Biochemist: The target is a Bacillaceae peptidase M15C domain-containing protein: MAIKLQTLLNSADECMGSGMNPIVKETMLEVVKLAYEEGIMVRITLGHRSFSQQAQLYGHGRTDKSKPIVTYAKPGQSLYNYGLAVDFVIVGDDGRRAMWTDDKKWTRVAVIAKSLGFVWGGDFSLFKDIPHLEMTGGLSIRNLQQGWRPRLISRIRDQKEDGQ

The starting nanobody, numbered sequentially, is: QVQLQQSGGGLVQAGGSLRLSCAASGRLSGLSVAGWFRQAPGKEREFVGGINFRSGSITYADSVRGRFTISRDDAKATVYLQMNSLKPEDTAVYYCATLEGEPTPHLTEEDLIWGQGTQVTVSS

Predicted starting complex, target first:
């Protein structure tokens, strides 16, 4: 049974959370919609992670020795702390099974995302990060730690301007 | 800083198999990615395959796709490269590599954490 678009959109919105940059969240929801229209089912697996959530994760295996180390990023060292990155996964028609080996679908989703302003981790040099999408406005982690924030512009409305 | 210790490798006839191991000093779940590179004599180091620990996704270079398989053992903090149907052109020093931070668009080899290298020799 094919999963409905609205189910995918609701799940993506929930996973990304209210702490996401609003342009990043809006744009990623459009990516999910456009991919669905091409028969590609996309789920979001990681969105905003607050500074306090990152601190709790960083403490695993360090201050809380009952748990394993799960990250080497301190609070503020992750784009996900700023709501500027998401992870996605291609899933089957029922919306449940991850499809890690379908290179054409992964690349197609990446093309859609890039057309809307995302940078894709699959295009990274040396060490690729296939599930990763980011929209940093050109700011580095160091810039963000210094208090700089990007001024992002929605590309969704630009694409729809003349039709309405 | 995480450290990588490699093992496995050696001499094998064409058509044979080997499994390489890369043990991390910390847990794999704390890393964003890990992967394998190789360098044949007189050639530049090239990407062989990699795993993303957040998602579990695995990517292979075209030259090894279908013959090599990456797997992991979280209890041993170890990533494996199973190499099947080996060819003489697979002869190289194999390196595993990782990052403690997140990958970025402009990484260089100096940004990576490298294992010590393991020789693989495939005879005809």
């Amino acid at each position: 049974m094919a999963i409905k678009l609205q189910t995918l959109l609701n799940s993506a919105d929930e996973c990304m959370g209210s702490g996401m940059n609003p342009i990043v969240k809006e744009t990623m929801l459009e990516v999910v919609k456009l991919a669905y229209e091409e028969g590609i089912m996309v789920r979001i697996t990681l969105g905003h992670r607050s500074f306090s959530q990152q601190a709790q994760l960083y403490g695993h295996g360090r201050t809380d020795k009952s748990k394993p180390i799960v990250t080497y990023a301190k609070p503020g060292q992750s784009l996900y702390n700023y709501g500027l990155a998401v992870d996605f996964v291609i899933v089957g028609d029922d919306g449940r099974r991850a499809m890690w080996t379908d290179d054409k679908k992964w690349t197609r989703v990446a093309v859609i995302a890039k057309s809307l302003g995302f940078v894709w981790g699959g295009d990274f040099s040396l060490f690729k990060d296939i599930p990763h999408l980011e929209m940093t406005g050109g700011l580095s982690i160091r810039n963000l730690q210094q208090g700089w924030r990007p001024r992002l512009i929605s590309r969704i409305r630009d694409q729809k301007e003349d039709g309405q | 800083q995480v450290q990588l210790q490699q093992s496995g490798g050696g001499l094998v006839q064409a058509g044979g198999s080997l499994r390489l191991s890369c043990a991390a000093s910390g847990r794999l779940s704390g890393l964003s990615v890990a992967g394998w590179f190789r360098q044949a004599p007189g050639k530049e180091r090239e990407f062989v395959g990699g795993i993303n620990f957040r998602s579990g996704s695995i990517t292979y270079a075209d030259s090894v796709r279908g013959r090599f398989t990456i797997s992991r053992d979280d209890a041993k903090a170890t990533v494996y490269l199973q190499m099947n149907s080996l060819k003489p052109e697979d002869t190289a020093v194999y390196y595993c590599a990782t990052l403690e931070g997140e990958p970025t668009p402009h990484l260089t080899e100096e940004d990576l954490i490298w294992g010590q290298g393991t020789q693989v020799t495939v005879s005809s």

How does it sit?

Structural biologist: CDR1 lies against target Pro68, Ile69 and Tyr72, CDR2 reaches the acidic Asp87 and Asp129, and CDR3 covers the largely hydrophobic stretch from Phe124 to Phe127. All structures and binding changes here are computed, not measured.

Biochemist: Binder Ser29 and Gly30 hydrogen-bond to target Ile69 and Tyr72. Is the binder improved by S29I, G30N, T98V and E109Y?

Structural biologist: It appears not; predicted binding worsens. Binder Asn30 keeps its bond and Tyr109 meets target Leu126, but the pose moves and binder Arg54 loses its salt bridges. Removing serine's hydrogen-bonding hydroxyl may contribute.

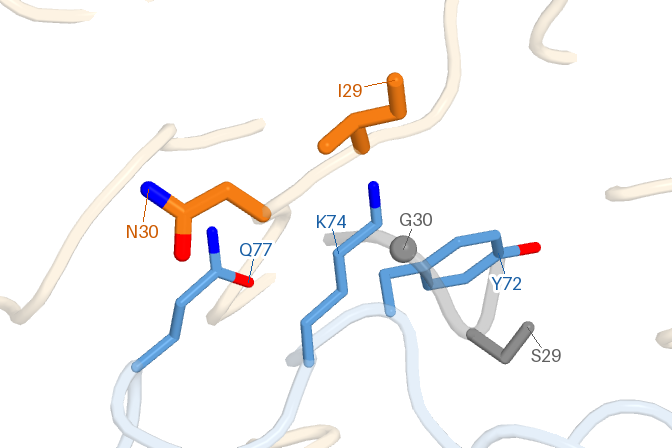
G30N and S29I near target Tyr72 and Gln77, with old side chains gray, new ones orange and target residues blue. Each close-up shows one of several predicted models, with close polar atoms joined by dashes; a bond that most other predictions lack is treated as absent in the text.

Biochemist: Binder Gly35 grazes target Phe127, and Ser55 rests on target Pro131. Would G35T with S55D gain or lose affinity?

Structural biologist: It is predicted to lose heavily. No reliable pose emerges, so contacts cannot say why.

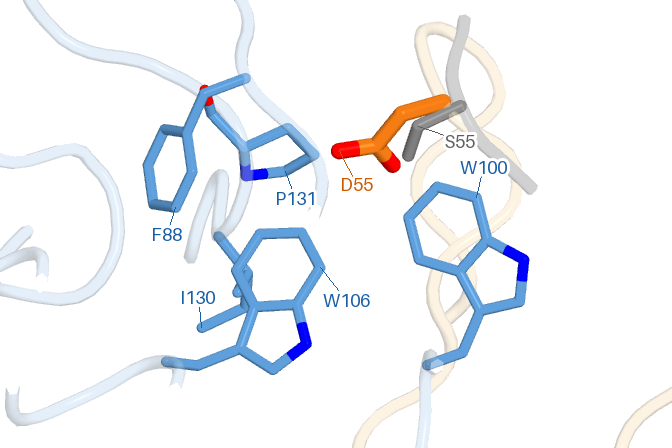
S55D on the earlier pose, near target Trp100 and Pro131.

Biochemist: If we make R27K, G30L, A97E and P103R, where the old residues meet target Pro68, Tyr72, Phe127 (faintly) and Phe124, do we lose affinity?

Structural biologist: Yes, predicted affinity falls sharply. The binder cannot be placed confidently, and no single swap can be blamed.

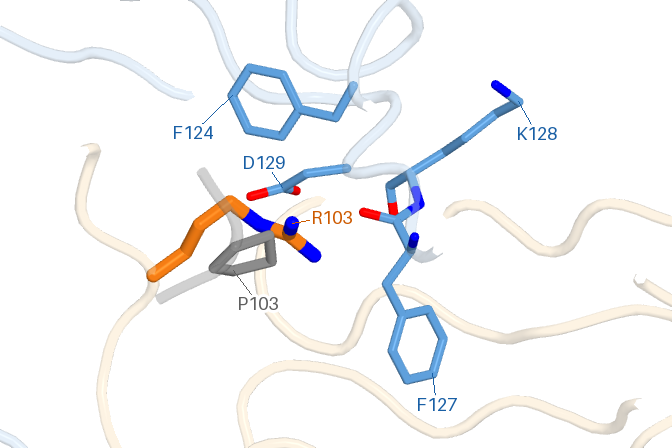
P103R on the earlier pose, near target Phe124 and Phe127.

Biochemist: Binder Gly30 pairs backbones with target Tyr72, while Leu99 has no steady partner. Do G30D and L99F help?

Structural biologist: Apparently not; modelled binding is much worse. Neither newcomer holds the target, and neighboring CDR1 contacts disappear. The loop may need glycine's flexibility.

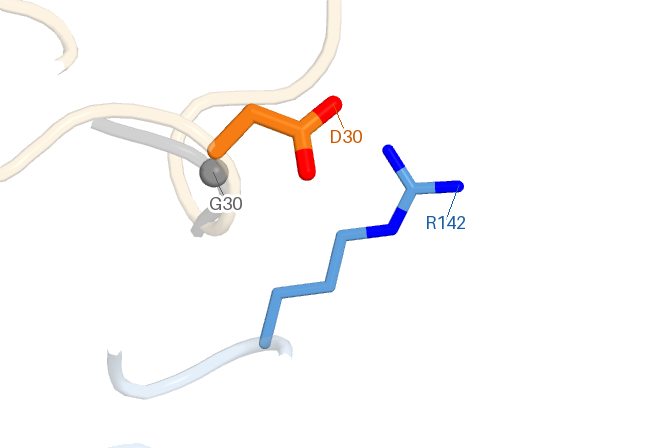
G30D with target Arg142.

Biochemist: Binder Asn52 hydrogen-bonds to target Asp129, and Thr104 brushes target Phe124. Assess N52L with T104S.

Structural biologist: A gain is predicted, making this the running best. In a shifted pose, binder Leu52 lies against target Phe127, Lys128 and Asp129, while binder Ser104 pairs backbones with target Ser125. Either the nonpolar packing or the new bond could be responsible.

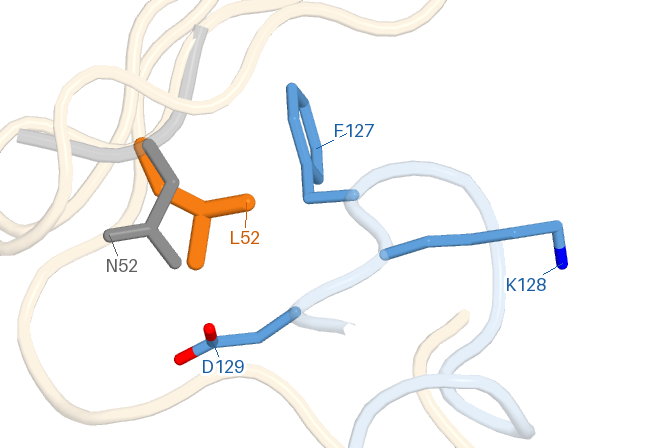
N52L beside target Phe127, Lys128 and Asp129.

Biochemist: Binder Leu28 and Phe53 now lean on target Tyr72. If we add L28V and F53V, do we lose affinity?

Structural biologist: Yes, computed affinity drops steeply. Binder Val28 hardly reaches that ring, and Val53 moves to target Val70. Valine may be too short to cover the tyrosine.

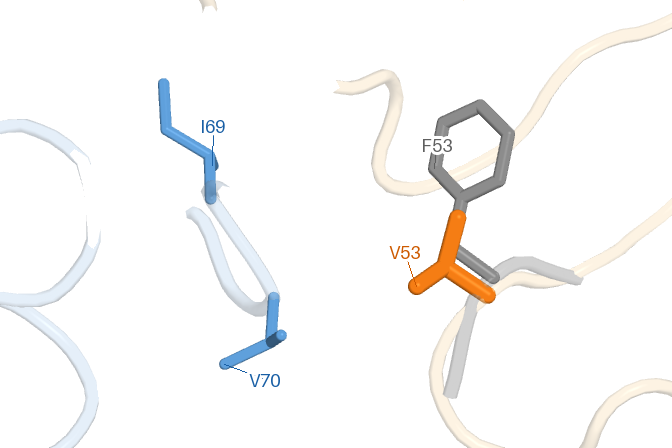
F53V near target Ile69 and Val70.

Biochemist: Binder Ser29 touches target Lys74 and Val33 touches target Phe127; binder Ile58 and His106 lack steady contacts. Are S29F, V33A, I58L and H106D an improvement?

Structural biologist: No, predicted binding is far weaker. Binder Ala33 keeps its contact, but Phe29 only skims the surface, and CDR1 loses backbone hydrogen bonds. The added bulk may displace that loop.

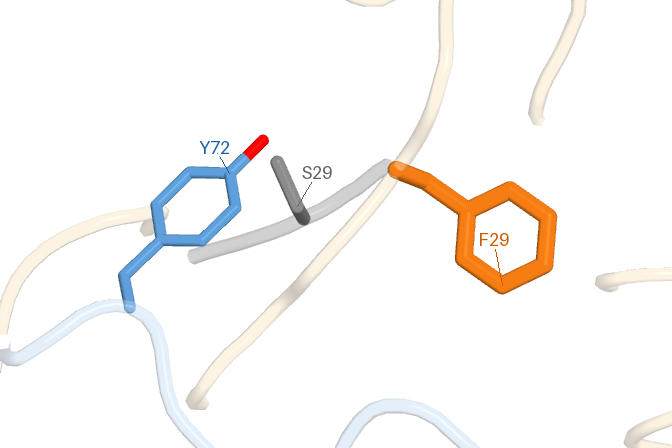
S29F near target Tyr72.

Biochemist: Binder Val33 and Leu107 touch target Phe127, and the leucine's backbone bonds to target Ser125. Gain or loss for V33N with L107M?

Structural biologist: A predicted gain, and the running best takes both. Binder Asn33 retains its contact, while Met107 gives up the bond but spans target Phe124, Leu126 and Phe127. Binder Ser32 also gains target Val70 and Thr71, so broader packing may explain it.

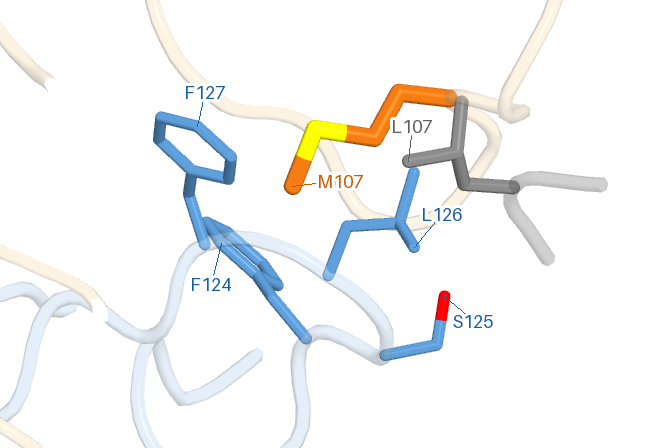
L107M beside target Phe124 through Phe127.

Biochemist: Binder Leu28, Ser32 and Phe53 line target Val70 through Tyr72, and binder Ser55 bonds to target Asp129. Do L28Y, S32V, F53Y and S55R improve things?

Structural biologist: It appears not; modelled binding worsens greatly. Binder Arg55 forms salt bridges with target Asp87 and Asp129, but binder Leu52 leaves target Phe127, and a backbone bond to target Val70 breaks. Accommodating the larger residues may unsettle CDR2.

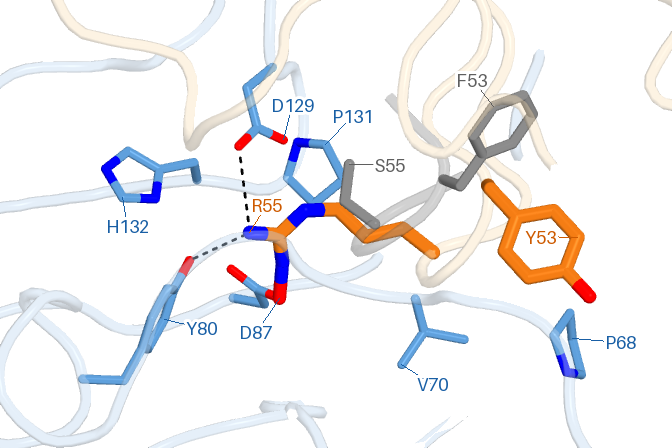
S55R and F53Y near target Val70, Asp87 and Asp129.

Biochemist: Binder Ser29 now bonds to target Arg62, and Leu99 touches target Phe127. Do S29R and L99R cost affinity?

Structural biologist: Yes, a large loss is predicted. Both contacts vanish. Arginine plausibly suits neither a positive neighbor nor this nonpolar patch.

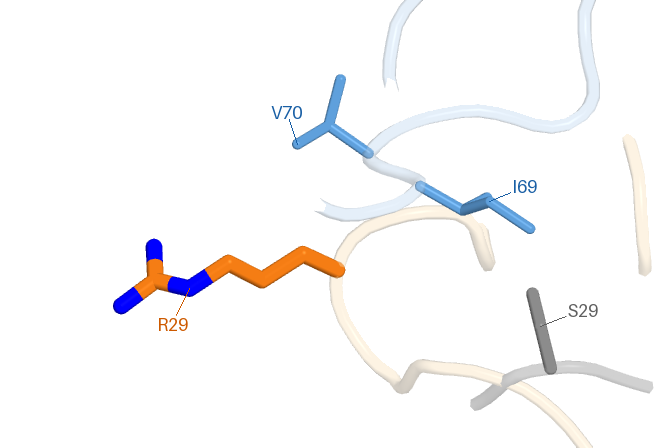
S29R near target Ile69 and Val70.

Biochemist: Binder Ala34 grazes target Phe127, where binder Leu99 rests. Assess A34S with L99S.

Structural biologist: Expect much lower affinity. Binder Ser34 still grazes the ring, but Ser99 disengages and the pose shifts. Lost hydrophobic contact is a plausible cause.

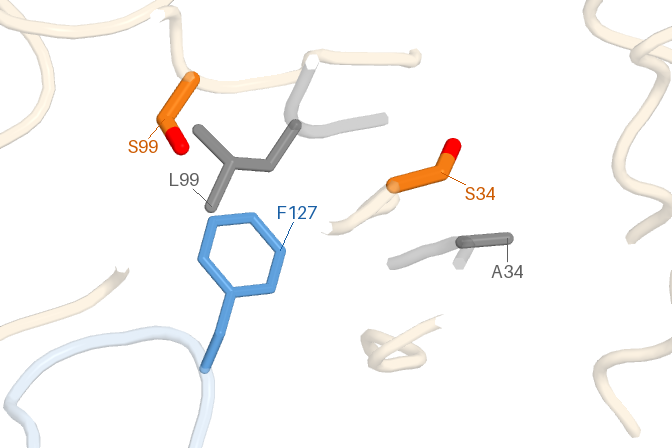
L99S and A34S near target Phe127.

Biochemist: Binder Ser57 bonds to the backbone of target Lys128 and Ile130. Does pairing S57R with A34S help?

Structural biologist: No, computed binding is far worse. Binder Arg57 trades those bonds for salt bridges with target Asp87 and Asp129, while CDR1 loses contacts. Reaching the acids may pull the binder out of position.

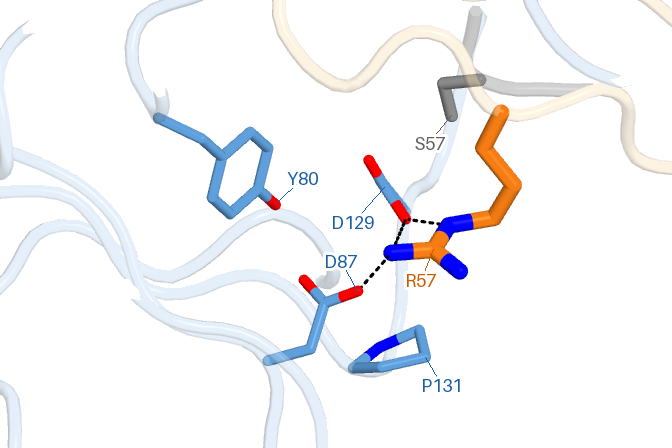
S57R near target Asp87 and Asp129.

Biochemist: Binder Arg54 pairs with those same acids, Ser32 lines target Val70 through Tyr72, Met107 covers the hydrophobic stretch, and Glu109 brushes it. With S32P, R54Y, M107L and E109Q, do we lose affinity?

Structural biologist: No, we are predicted to gain it, and this variant becomes the running best. Binder Pro32 adds target Ile69. Binder Tyr54 keeps the backbone bond to target Val70 and contact with Tyr80, shedding both the salt bridges and a like-charge encounter with target Arg49. Restored binder Leu107 bonds to target Ser125 again. A stiffer loop and less repulsion may both help.

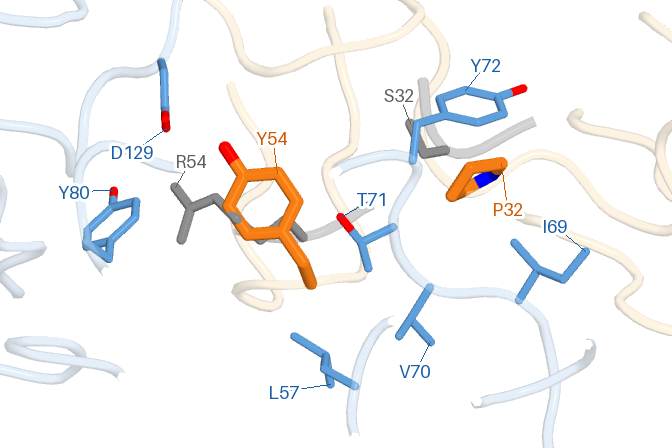
R54Y and S32P near target Ile69, Val70, Tyr72 and Tyr80.

Biochemist: Binder Asn33 now only skims target Tyr72 and Phe127, while binder Phe53 sits on target Val70. Is the design improved by N33S and F53L?

Structural biologist: Apparently not; predicted binding falls sharply. Binder Ser33 touches target Phe127, but Leu53 barely engages and Pro32 loses most of its packing. The phenylalanine may brace the neighboring loop.

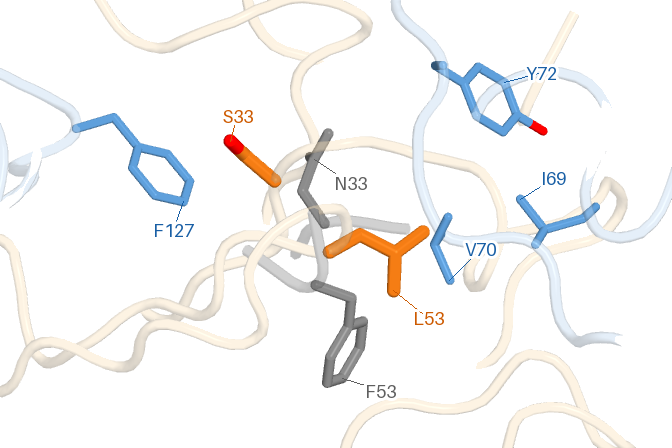
F53L and N33S near target Val70 and Phe127.

Biochemist: Binder Pro32 spans target Ile69 through Tyr72, and binder Pro105 touches target Phe124 and bonds to Ser125. Gain or loss for P32Y with P105S?

Structural biologist: A large predicted loss. Binder Tyr32 retains only target Tyr72, and binder Ser105 only target Phe124. The prolines probably hold useful backbone shapes.

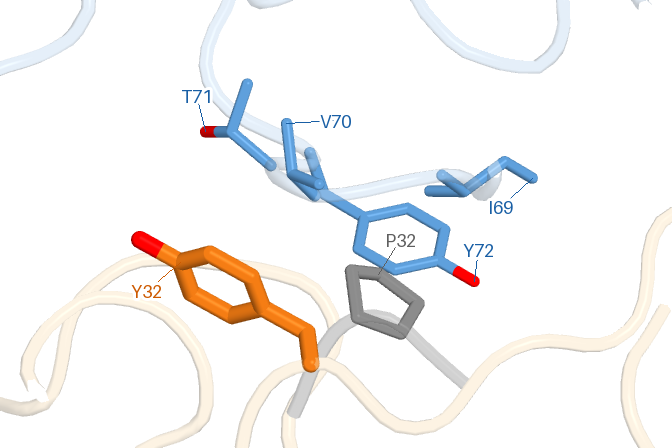
P32Y beside target Ile69 through Tyr72.

Biochemist: Binder Phe53 contacts target Val70, and Ser55 grazes target Leu46 and Asp87. Do we lose affinity with F53L and S55L?

Structural biologist: Yes, modelled affinity falls. Binder Leu53 keeps its contact and Leu55 settles against target Leu46 and Tyr80, but framework Arg72 loses its bond to target Ile69. The contacts offer no clear explanation.

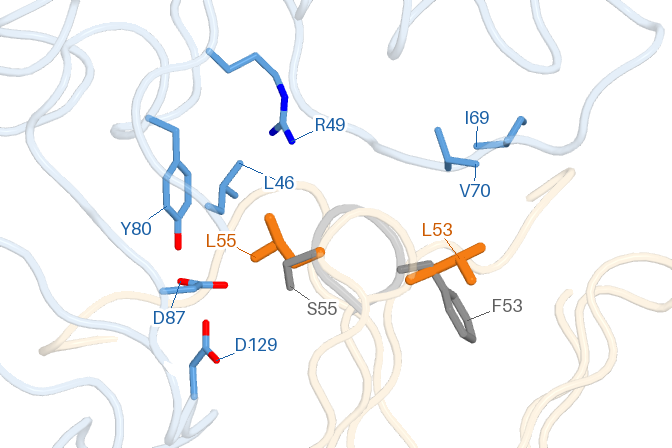
S55L and F53L near target Leu46, Val70 and Tyr80.

Biochemist: Binder Asn33 makes only glancing contacts, while Tyr54 holds target Val70 and Tyr80. Do the reversions N33V and Y54R help?

Structural biologist: No, predicted binding worsens greatly. The salt bridges return, but the pose shifts, the backbone bond to target Val70 breaks, and binder Pro32 loses packing. That fit seems to matter more than charge pairing.

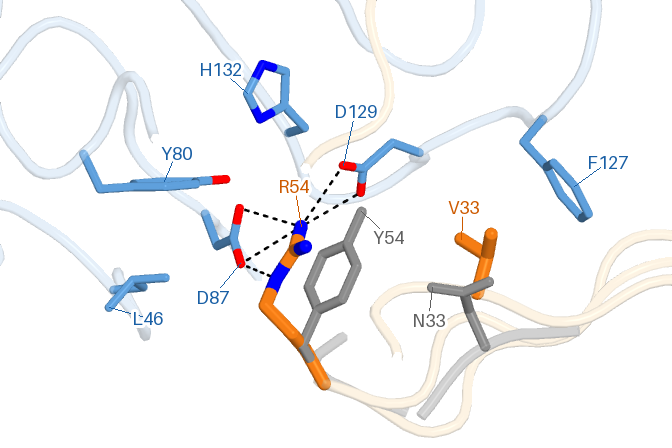
Y54R and N33V near target Asp87, Phe127 and Asp129.

Biochemist: Binder Ser29 brushes target Gly61 and Ile69, and binder Pro105 holds target Phe124 and Ser125. Assess S29K with P105Q.

Structural biologist: Affinity is expected to drop steeply. Binder Lys29 hardly engages, and Gln105 keeps target Phe124 but loses the Ser125 bonds. Again, proline may be what aligns this backbone.

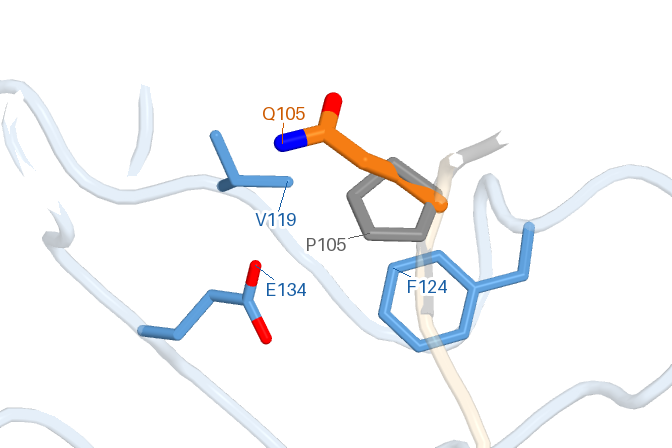
P105Q near target Val119, Phe124 and Glu134.

Biochemist: Which design comes out best?

Structural biologist: The one carrying S32P, V33N, N52L, R54Y, T104S and E109Q, predicted to bind far better than the start, with a confidently modelled interface: QVQLQQSGGGLVQAGGSLRLSCAASGRLSGLPNAGWFRQAPGKEREFVGGILFYSGSITYADSVRGRFTISRDDAKATVYLQMNSLKPEDTAVYYCATLEGEPSPHLTQEDLIWGQGTQVTVSS

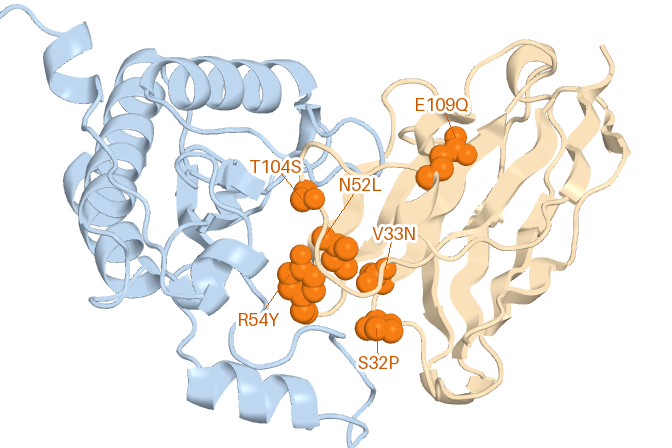
The final complex, with the target pale blue, the binder pale orange and side chains changed from the start as orange spheres.

Biochemist: So what does this target want?

Structural biologist: The predictions favor nonpolar packing and backbone hydrogen bonds along two stretches. Target Ile69 through Tyr72 takes the binder's rigid Pro32 and aromatic Phe53 and Tyr54. Target Phe124 through Phe127 takes binder Leu52, Pro103, Pro105, Leu107 and Leu112, plus framework Phe37 and Phe47. Nearby, the binder's small polar Ser57 and Thr59 bond to target Asp129 and Ile130.

The swaps come in groups, so individual preferences remain inferences. Still, the predictions favor keeping binder Ser29 and Gly30 small and retaining Phe53, Leu99 and the interface prolines. They disfavor arginine at binder positions 54, 55 and 57, even though it can pair with the target's acids.